# Tuning a helical minibinder against a molybdopterin oxidoreductase

How does a small protein grip a surface where greasy side chains sit among lysines and arginines, beside a strand with exposed backbone? It has to bury the hydrophobic part while accommodating the charges and polar groups around it. That is the problem posed by this site on a molybdopterin oxidoreductase from Terrisporobacter.

The target, possibly a single domain of the protein: MKKIFTCIICPNGCEVEVELKNNIIDNIEGATCKKGKEYVIQEISNPQRNIATSVKVLNGDLDIVSVRLNKSISKSMIFDVMKEIKTLEVKAPVKIGDIIKSNILNLDVDVIATKNIDSI

The starting binder, 76 residues long: SEREEILEMFARNMMRAVDDGDEEAFRDTARNHRDLSPMFGEEMERLIDEVEEAFARGDDRRAKRVLREVIRMIRQ

Backbone model:
Amino acid sequence: MKKIFTCIICPNGCEVEVELKNNIIDNIEGATCKKGKEYVIQEISNPQRNIATSVKVLNGDLDIVSVRLNKSISKSMIFDVMKEIKTLEVKAPVKIGDIIKSNILNLDVDVIATKNIDSI
Amino acid sequence: SEREEILEMFARNMMRAVDDGDEEAFRDTARNHRDLSPMFGEEMERLIDEVEEAFARGDDRRAKRVLREVIRMIRQ
Repeated sequence: MKKIFTCIICPNGCEVEVELKNNIIDNIEGATCKKGKEYVIQEISNPQRNIATSVKVLNGDLDIVSVRLNKSISKSMIFDVMKEIKTLEVKAPVKIGDIIKSNILNLDVDVIATKNIDSI
Repeated sequence: SEREEILEMFARNMMRAVDDGDEEAFRDTARNHRDLSPMFGEEMERLIDEVEEAFARGDDRRAKRVLREVIRMIRQ
């Protein structure tokens, strides 16, 4: 089976073609650097993702605040993390960098605010 | 369903990222949406491609219009 990846490590945006046999990498072509090859290997074996979303704000001049994770998580955890995030509420004021939820799902990952929201 | 709710949240997050000009948030959210939406097939893939292209060229109105179509497809 062949898959094509676009490396995101540097501005070159190399297209990397990978051949897989039984989920084992058989061949890699197109990678121009070691970091590009490592990126593709990580993407195949244990894809990492970040989440940018929003959390409900109580008593704020806006009713939601942008948030993100402070570290990436396994792709397999996205659904469960989003289920937890959609239950969260935070009371205004909110400042950039505030930890909205510490250690979500025991992943050693925090949900942090990326915008300021003033109280009404 | 809960999956459909989360996909709709991602589509709305992309709309907010467009309004904010937040390329990192947009990219992460689009990637996550693709990961969770394979059951919608090639038409969903085409719509997300179109959103990404529109955002990349600064066509915010087009990007949001297509994102509303994404939401309609999820709700069907």

The binder meets the target with its first two helices. Each round changes the baseline, the best design so far, and is judged against it. All structures and effects on binding come from a computer model, not from measurement.

## Round 1: Ala25Asp/Arg31Phe

In helix 2, Ala25 grazes the target's Ala52. Arg31 hydrogen-bonds to target Tyr39, forms a salt bridge with Glu43 and lies against the like-charged Arg49. How do an acid and an aromatic ring fare here?

Prediction: The pair sharply diminishes binding. The binder shifts to another pose, with Asp25 brushing target Lys75 and Phe31 finding no lasting partner. Either change could be responsible.

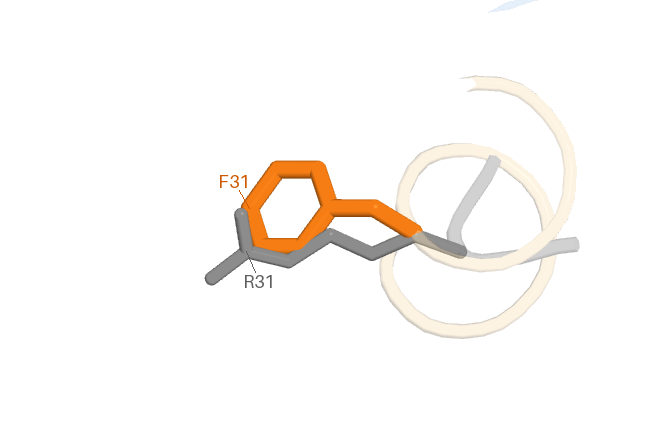
Arg31Phe, with the old binder laid onto the new pose and the old side chain gray, the new one orange; target residues, blue in these close-ups, are too distant to be drawn. Throughout, dashed lines are the polar contacts of just the one model drawn; the discussion ignores those that don't recur across predictions.

## Round 2: Asn13Ser/Glu50Arg

Asn13, in helix 1, hydrogen-bonds to the target's Thr53 and the backbone of Ala52. The binder's Glu50, in helix 3, has no steady contact with the target. What comes of a shorter polar group and a charge reversal?

Prediction: Binding strengthens, and both changes enter the baseline. Ser13 keeps only the bond to Thr53, Arg50 stays off the interface, and binder Ile6 gains contact with target Lys83. A smaller residue may let helix 1 settle better, but neither change is tested alone.

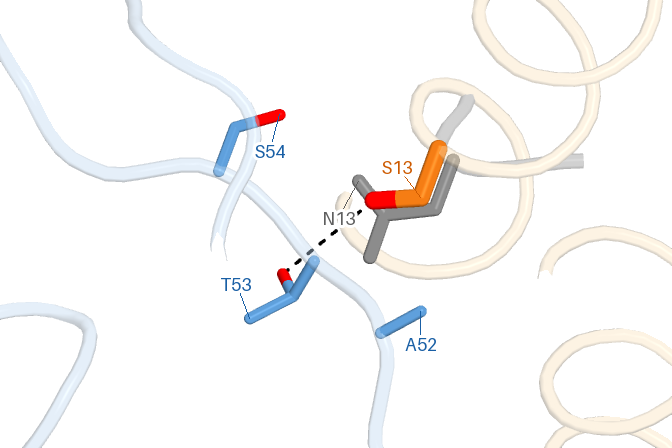
Asn13Ser beside target Ala52, Thr53 and Ser54.

## Round 3: Phe10Trp/Thr29Phe

The binder's Phe10 rests against target Ile78 and Met82, while Thr29 hydrogen-bonds to the backbone of target Ala52. What happens when both grow?

Prediction: Binding weakens greatly, and the model cannot place the binder with confidence. Crowding is a plausible cause, and phenylalanine also lacks threonine's hydrogen-bonding hydroxyl.

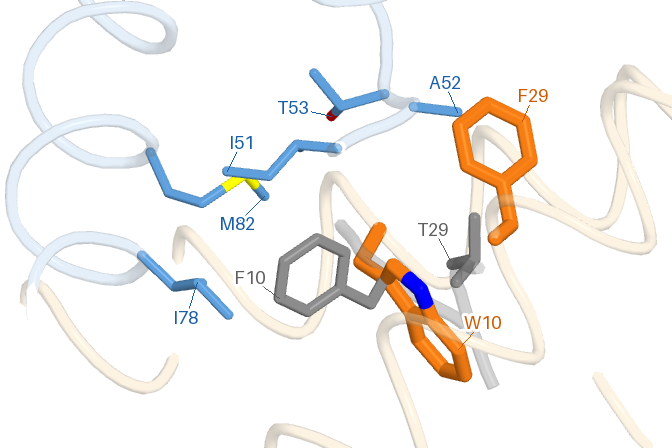
Phe10Trp/Thr29Phe with target Ile51, Ala52, Thr53, Ile78 and Met82.

## Round 4: Glu2Trp/Leu36Met

Near the start of helix 1, Glu2 touches target Lys83 and forms a salt bridge with Lys86. Leu36, in helix 2, meets target Ile78. How does the site respond to tryptophan and methionine?

Prediction: Together they severely diminish binding, leaving no reliable pose. Losing a charge pair while reshaping a hydrophobic contact may be too much at once.

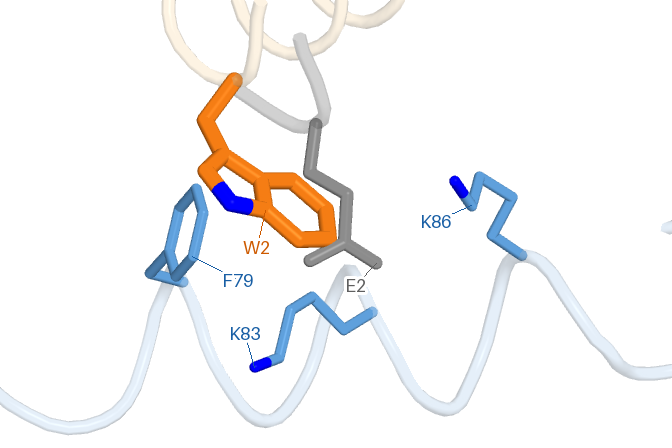
Glu2Trp, laid onto the earlier pose, near target Phe79, Lys83 and Lys86.

## Round 5: Arg31His

The binder's Arg31 pairs with target Glu43 but sits close to positively charged Arg49. What does a shorter, mostly neutral ring do?

Prediction: Histidine weakens binding. It still touches Arg49, but the Glu43 bridge disappears, as does the one between binder Glu2 and target Lys86. New contacts from binder Phe10 and Asp20 apparently do not compensate, and the rigid ring may fit this spot poorly.

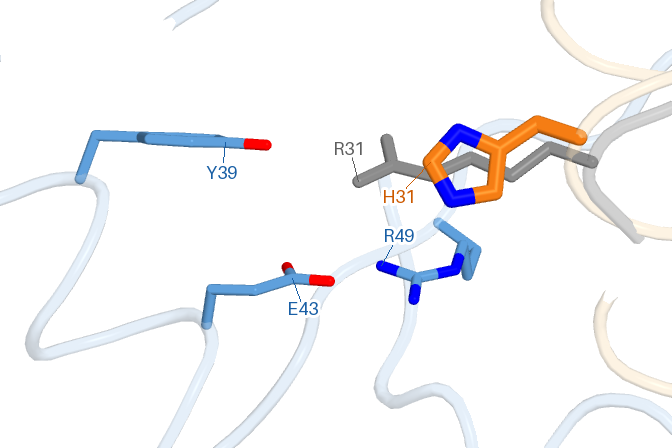
Arg31His among target Tyr39, Glu43 and Arg49.

## Round 6: Arg16Met/Arg31Ala

Arg16, in helix 1, hydrogen-bonds to target Ser54 and leans on Ile64. Arg31 lies by target Glu43 and Arg49. What follows when both become nonpolar?

Prediction: A steep drop in binding. Met16 spreads over target Ile64, Val65 and Ser66 but gives up the hydrogen bond, and Ala31 loses touch with the target. The added packing seems a poor trade for those polar contacts.

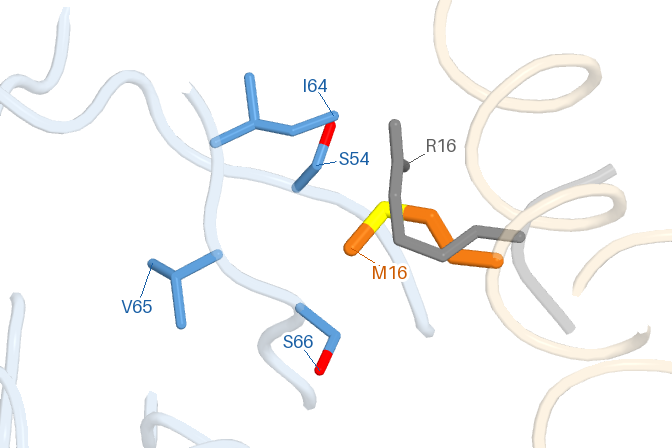
Arg16Met with target Ser54, Ile64, Val65 and Ser66.

## Round 7: Arg16Lys

This change keeps the positive charge of binder Arg16, the partner of target Ser54 and Ile64. Does the shape of the charged group matter?

Prediction: Binding is essentially unchanged, and the baseline keeps arginine. Lys16 only skims target Ser66 and Lys115, which suggests that arginine's particular contacts contribute little.

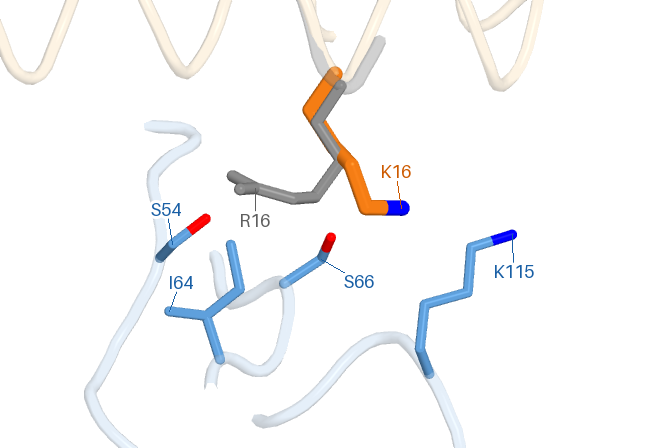
Arg16Lys near target Ser54, Ile64, Ser66 and Lys115.

## Round 8: Ala25Asp/Asp28Met

In helix 2, Ala25 is just within reach of target Ala52, and Asp28 lies against target Asn50. What if the acid moves to position 25 and methionine takes its place?

Prediction: Binding is greatly diminished. The binder docks differently, with Met28 on target Ile78, Phe79 and Met82, the patch that helix 1 normally covers. Both designs carrying Asp25 change pose, which casts suspicion on it without isolating it.

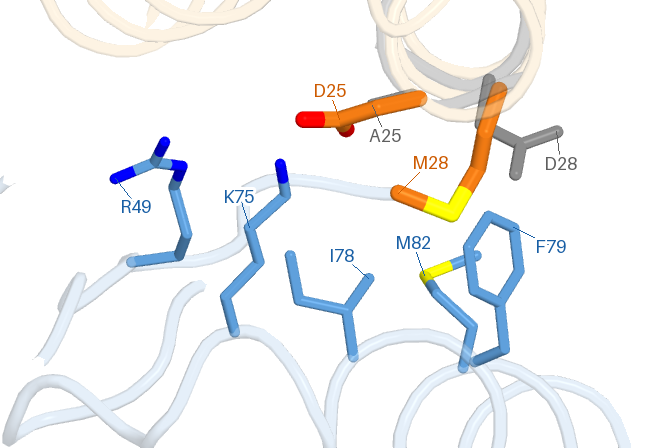
Asp28Met/Ala25Asp, with the old binder laid onto the new pose, by target Arg49, Lys75, Ile78, Phe79 and Met82.

## Round 9: Ile6Asp/Asp20Glu

The binder's Ile6 nestles against target Phe79, Met82 and Lys83, and Asp20 forms a salt bridge with target Lys115. What is the effect of a new acid and a lengthened one?

Prediction: The changes drastically weaken binding, and no dependable pose emerges. Asp6 is the likelier cause, since burying a charge against hydrophobic side chains is costly, though the pairing leaves that unproven.

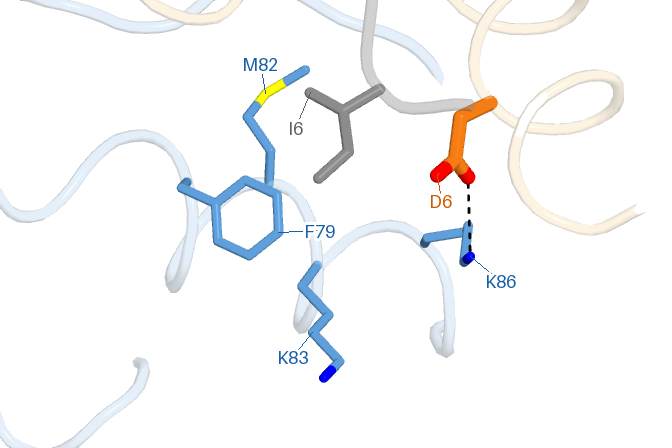
Ile6Asp facing target Phe79, Met82, Lys83 and Lys86.

## Round 10: Phe10Met

The ring of binder Phe10 contacts target Ile78 and Met82. How does a flexible hydrophobic chain compare?

Prediction: Binding holds about level, and Phe10 stays. Met10 touches Met82 but not Ile78, and binder Glu2 loses its bridge to target Lys86. The position appears to accept a hydrophobic residue without a ring.

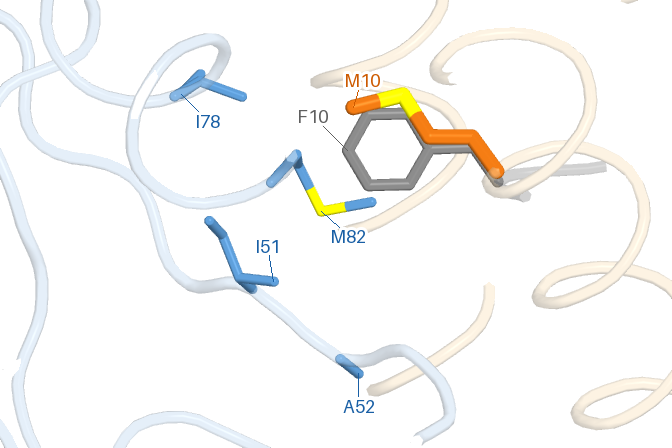
Phe10Met with target Ile51, Ala52, Ile78 and Met82.

## Round 11: Glu2Phe

The binder's Glu2 meets target Lys83 and pairs with Lys86, at the rim of the hydrophobic patch. Which suits that rim, an acid or a ring?

Prediction: Phenylalanine diminishes binding. It touches target Phe79 and both lysines, but the salt bridge goes, and binder Ile6 slips off Lys83. Charge complementarity probably counts for more here than extra hydrophobic surface.

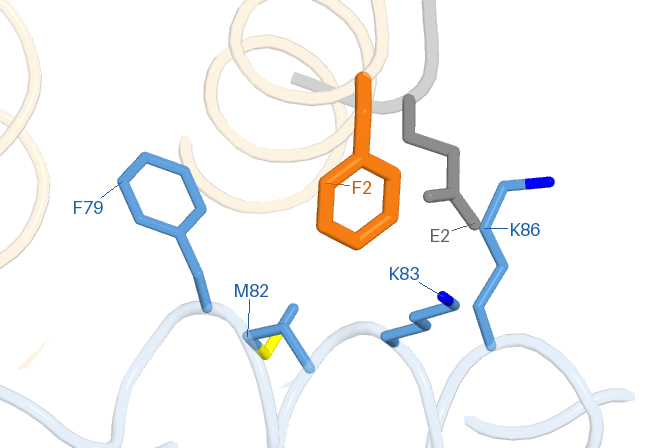
Glu2Phe beside target Phe79, Met82, Lys83 and Lys86.

## Round 12: Ile6Val/Met9Gln

Along helix 1, Ile6 covers target Phe79, Met82 and Lys83, while Met9 lies on Met82 and Lys86. What happens when one shrinks and the other turns polar?

Prediction: Binding weakens. Val6 no longer reaches Lys83, and binder Glu2 loses its salt bridge. Gln9 keeps Met82 and hydrogen-bonds to target Thr53 and Ser54, but those bonds may not repay the thinner hydrophobic cover.

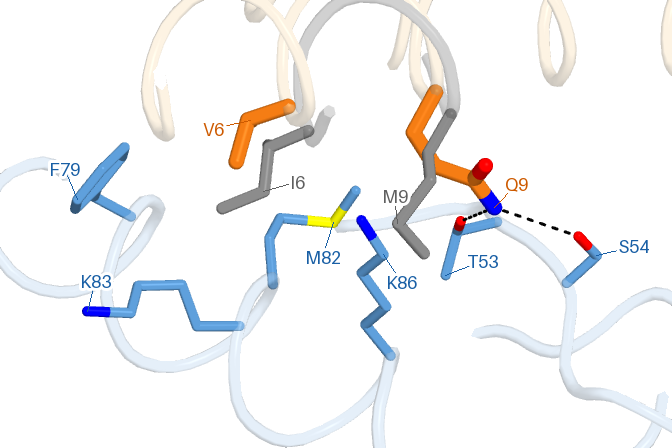
Met9Gln/Ile6Val with target Thr53, Ser54, Phe79, Met82, Lys83 and Lys86.

## Round 13: Ala25Pro/Asp35Pro

Ala25 makes glancing contact with target Ala52, and Asp35 forms salt bridges with target Arg49 and Lys75. How does helix 2 respond to proline at both positions?

Prediction: Binding falls away sharply, with no trustworthy placement of the binder. Proline cannot donate a backbone hydrogen bond and may distort the helix, besides removing the charge at 35.

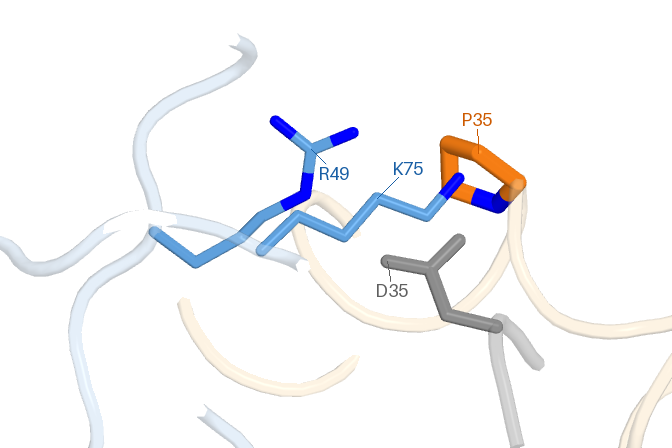
Asp35Pro, laid onto the earlier pose, near target Arg49 and Lys75.

## Round 14: Glu2Ala/Asp35Ala

The binder's Glu2 pairs with target Lys86, and Asp35 with Arg49 and Lys75. What does helix-friendly alanine do in their place?

Prediction: The double change diminishes binding. Ala2 touches target Phe79 and Ala35 touches Lys75, but neither can form a salt bridge. At least one of these acids probably helps to hold the binder.

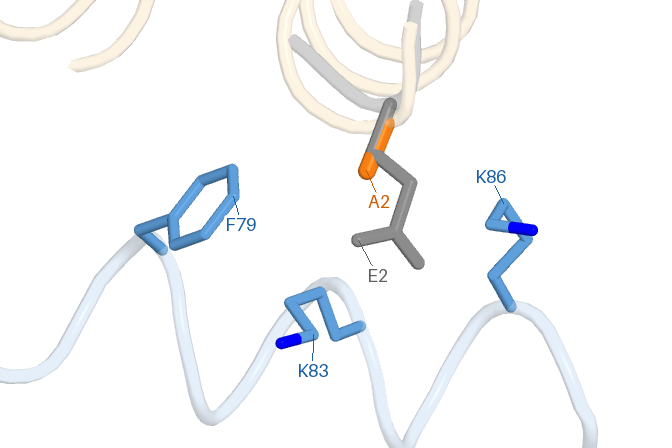
Glu2Ala near target Phe79, Lys83 and Lys86.

## Round 15: Glu2Ile/Glu5Gln

Both Glu2 and Glu5 of the binder form salt bridges with target Lys86. How do neutral replacements compare?

Prediction: They weaken binding. Ile2 lies against target Phe79, Lys83 and Lys86, and Gln5 hydrogen-bonds to Lys86. Even with new polar contacts elsewhere, leaving this lysine without an acidic partner appears costly.

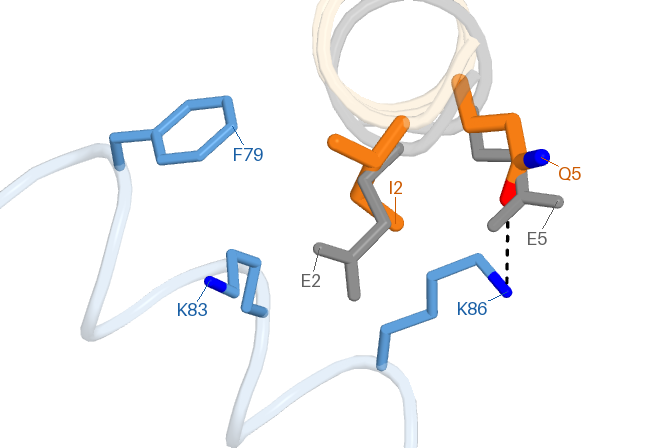
Glu2Ile/Glu5Gln with target Phe79, Lys83 and Lys86.

## Round 16: Arg31Gln

The binder's Arg31 is attracted to target Glu43 while lying against like-charged Arg49. What does a neutral amide make of this setting?

Prediction: Glutamine boosts binding and joins the baseline. It gives up the Glu43 bridge but keeps contact with Arg49, presumably without the repulsion. Histidine also removed the charge yet fared worse, so glutamine's flexibility or shape probably matters too.

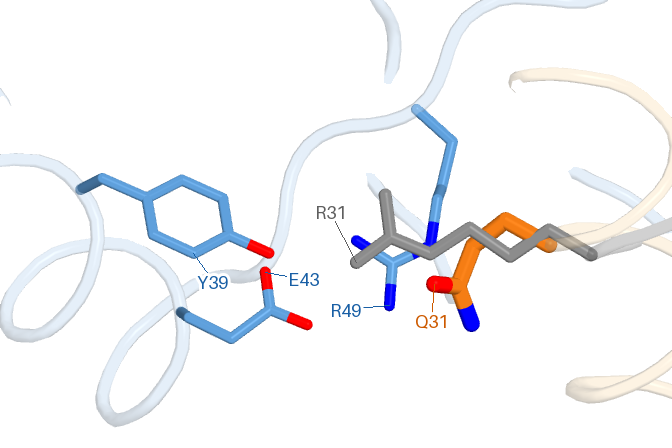
Arg31Gln among target Tyr39, Glu43 and Arg49.

## Round 17: Thr29Asn/Asp35Asn

Binder Thr29 bonds to the backbone of target Ala52, and Asp35 pairs with Arg49 and Lys75. What if both become asparagine?

Prediction: Binding is much weaker. Asn29 preserves the backbone bond, but Asn35 touches Lys75 without any salt bridge, and binder Asp28 leaves target Asn50. The lost charge is a suspect, although removing it in round 14 cost less, so Asn29 may contribute.

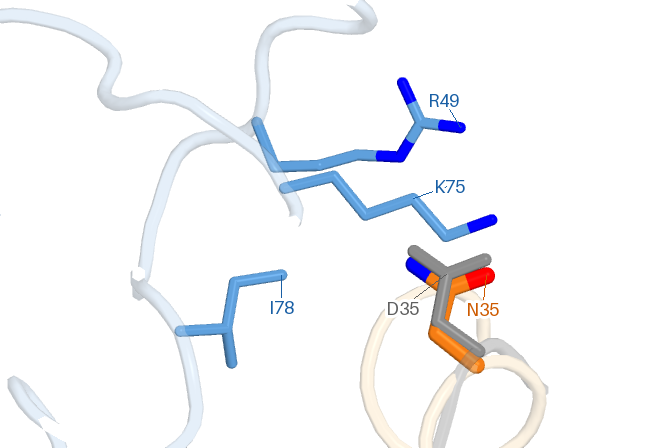
Asp35Asn with target Arg49, Lys75 and Ile78.

## Round 18: Ser13Asp/Val18Ile

In the present baseline, Ser13 only brushes target Ala52, Thr53 and Ser54, and binder Val18 makes no lasting target contact. What do an acid and a slightly larger hydrophobic residue bring?

Prediction: The pair strengthens binding, and both are carried forward. Asp13 hydrogen-bonds to Thr53 and Ser54, while Ile18 stays off the interface and binder Phe10 loses contact with target Ile78. A carboxylate suits those hydroxyl-bearing residues and may explain the gain, though Ile18 could help indirectly.

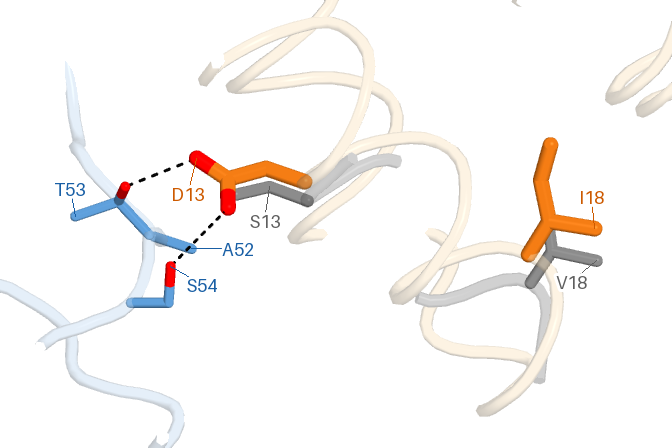
Ser13Asp/Val18Ile by target Ala52, Thr53 and Ser54.

## Round 19: Gln31Glu

The binder's Gln31 rests against target Arg49. How does an acid of nearly the same shape perform?

Prediction: Glutamate diminishes binding, so Gln31 stays. Glu31 does form a salt bridge with Arg49, but binder Leu36 loses contact with target Ile78. The contacts do not fully explain this, though repulsion from target Glu43 is one possibility.

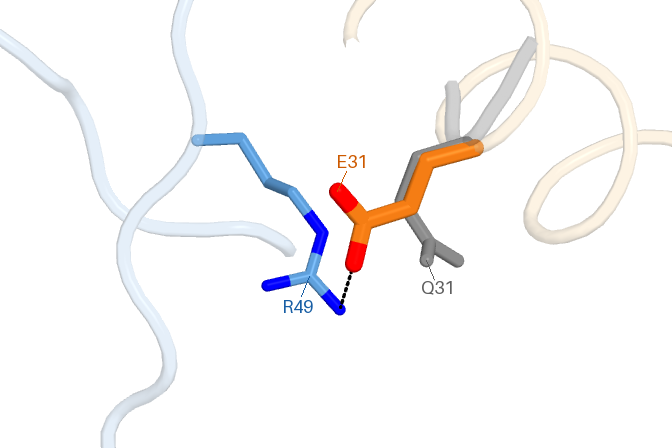
Gln31Glu next to target Arg49.

## What this target wants from a binder

The best design comes from round 18 and carries Asn13Asp/Val18Ile/Arg31Gln/Glu50Arg. It has a confidently modelled interface and is predicted to bind far more strongly than the start.

Its sequence: SEREEILEMFARDMMRAIDDGDEEAFRDTAQNHRDLSPMFGEEMERLIDRVEEAFARGDDRRAKRVLREVIRMIRQ

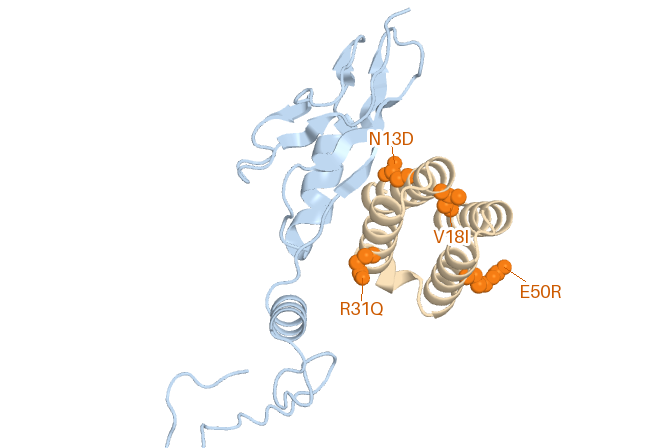
The final complex, with the target pale blue, the binder pale orange and the side chains that differ from the start as orange spheres.

The predictions favor hydrophobic cover over the target's Ile78, Phe79 and Met82, supplied by binder Ile6, Met9, Phe10 and Leu36, with methionine also acceptable at 10. Around that patch they favor acids: binder Glu2 and Glu5 for target Lys86, and Asp35 for Arg49 and Lys75.

Along the target's strand and the loop leading into it, compact polar residues do well. Binder Asp13 bonds to Thr53 and Ser54, while Thr29 and Asn32 engage the backbone of Ala52 and Asn50. Binder position 16 accepts arginine or lysine. At 31, between target charges of opposite sign, neutral glutamine is preferred to arginine, histidine or glutamate.

The predictions argue against trading the rim acids for hydrophobic residues. More tentatively, because these changes came in pairs, they also disfavor a charge at 6, extra bulk at 10 and 29, aspartate at 25 and prolines in helix 2.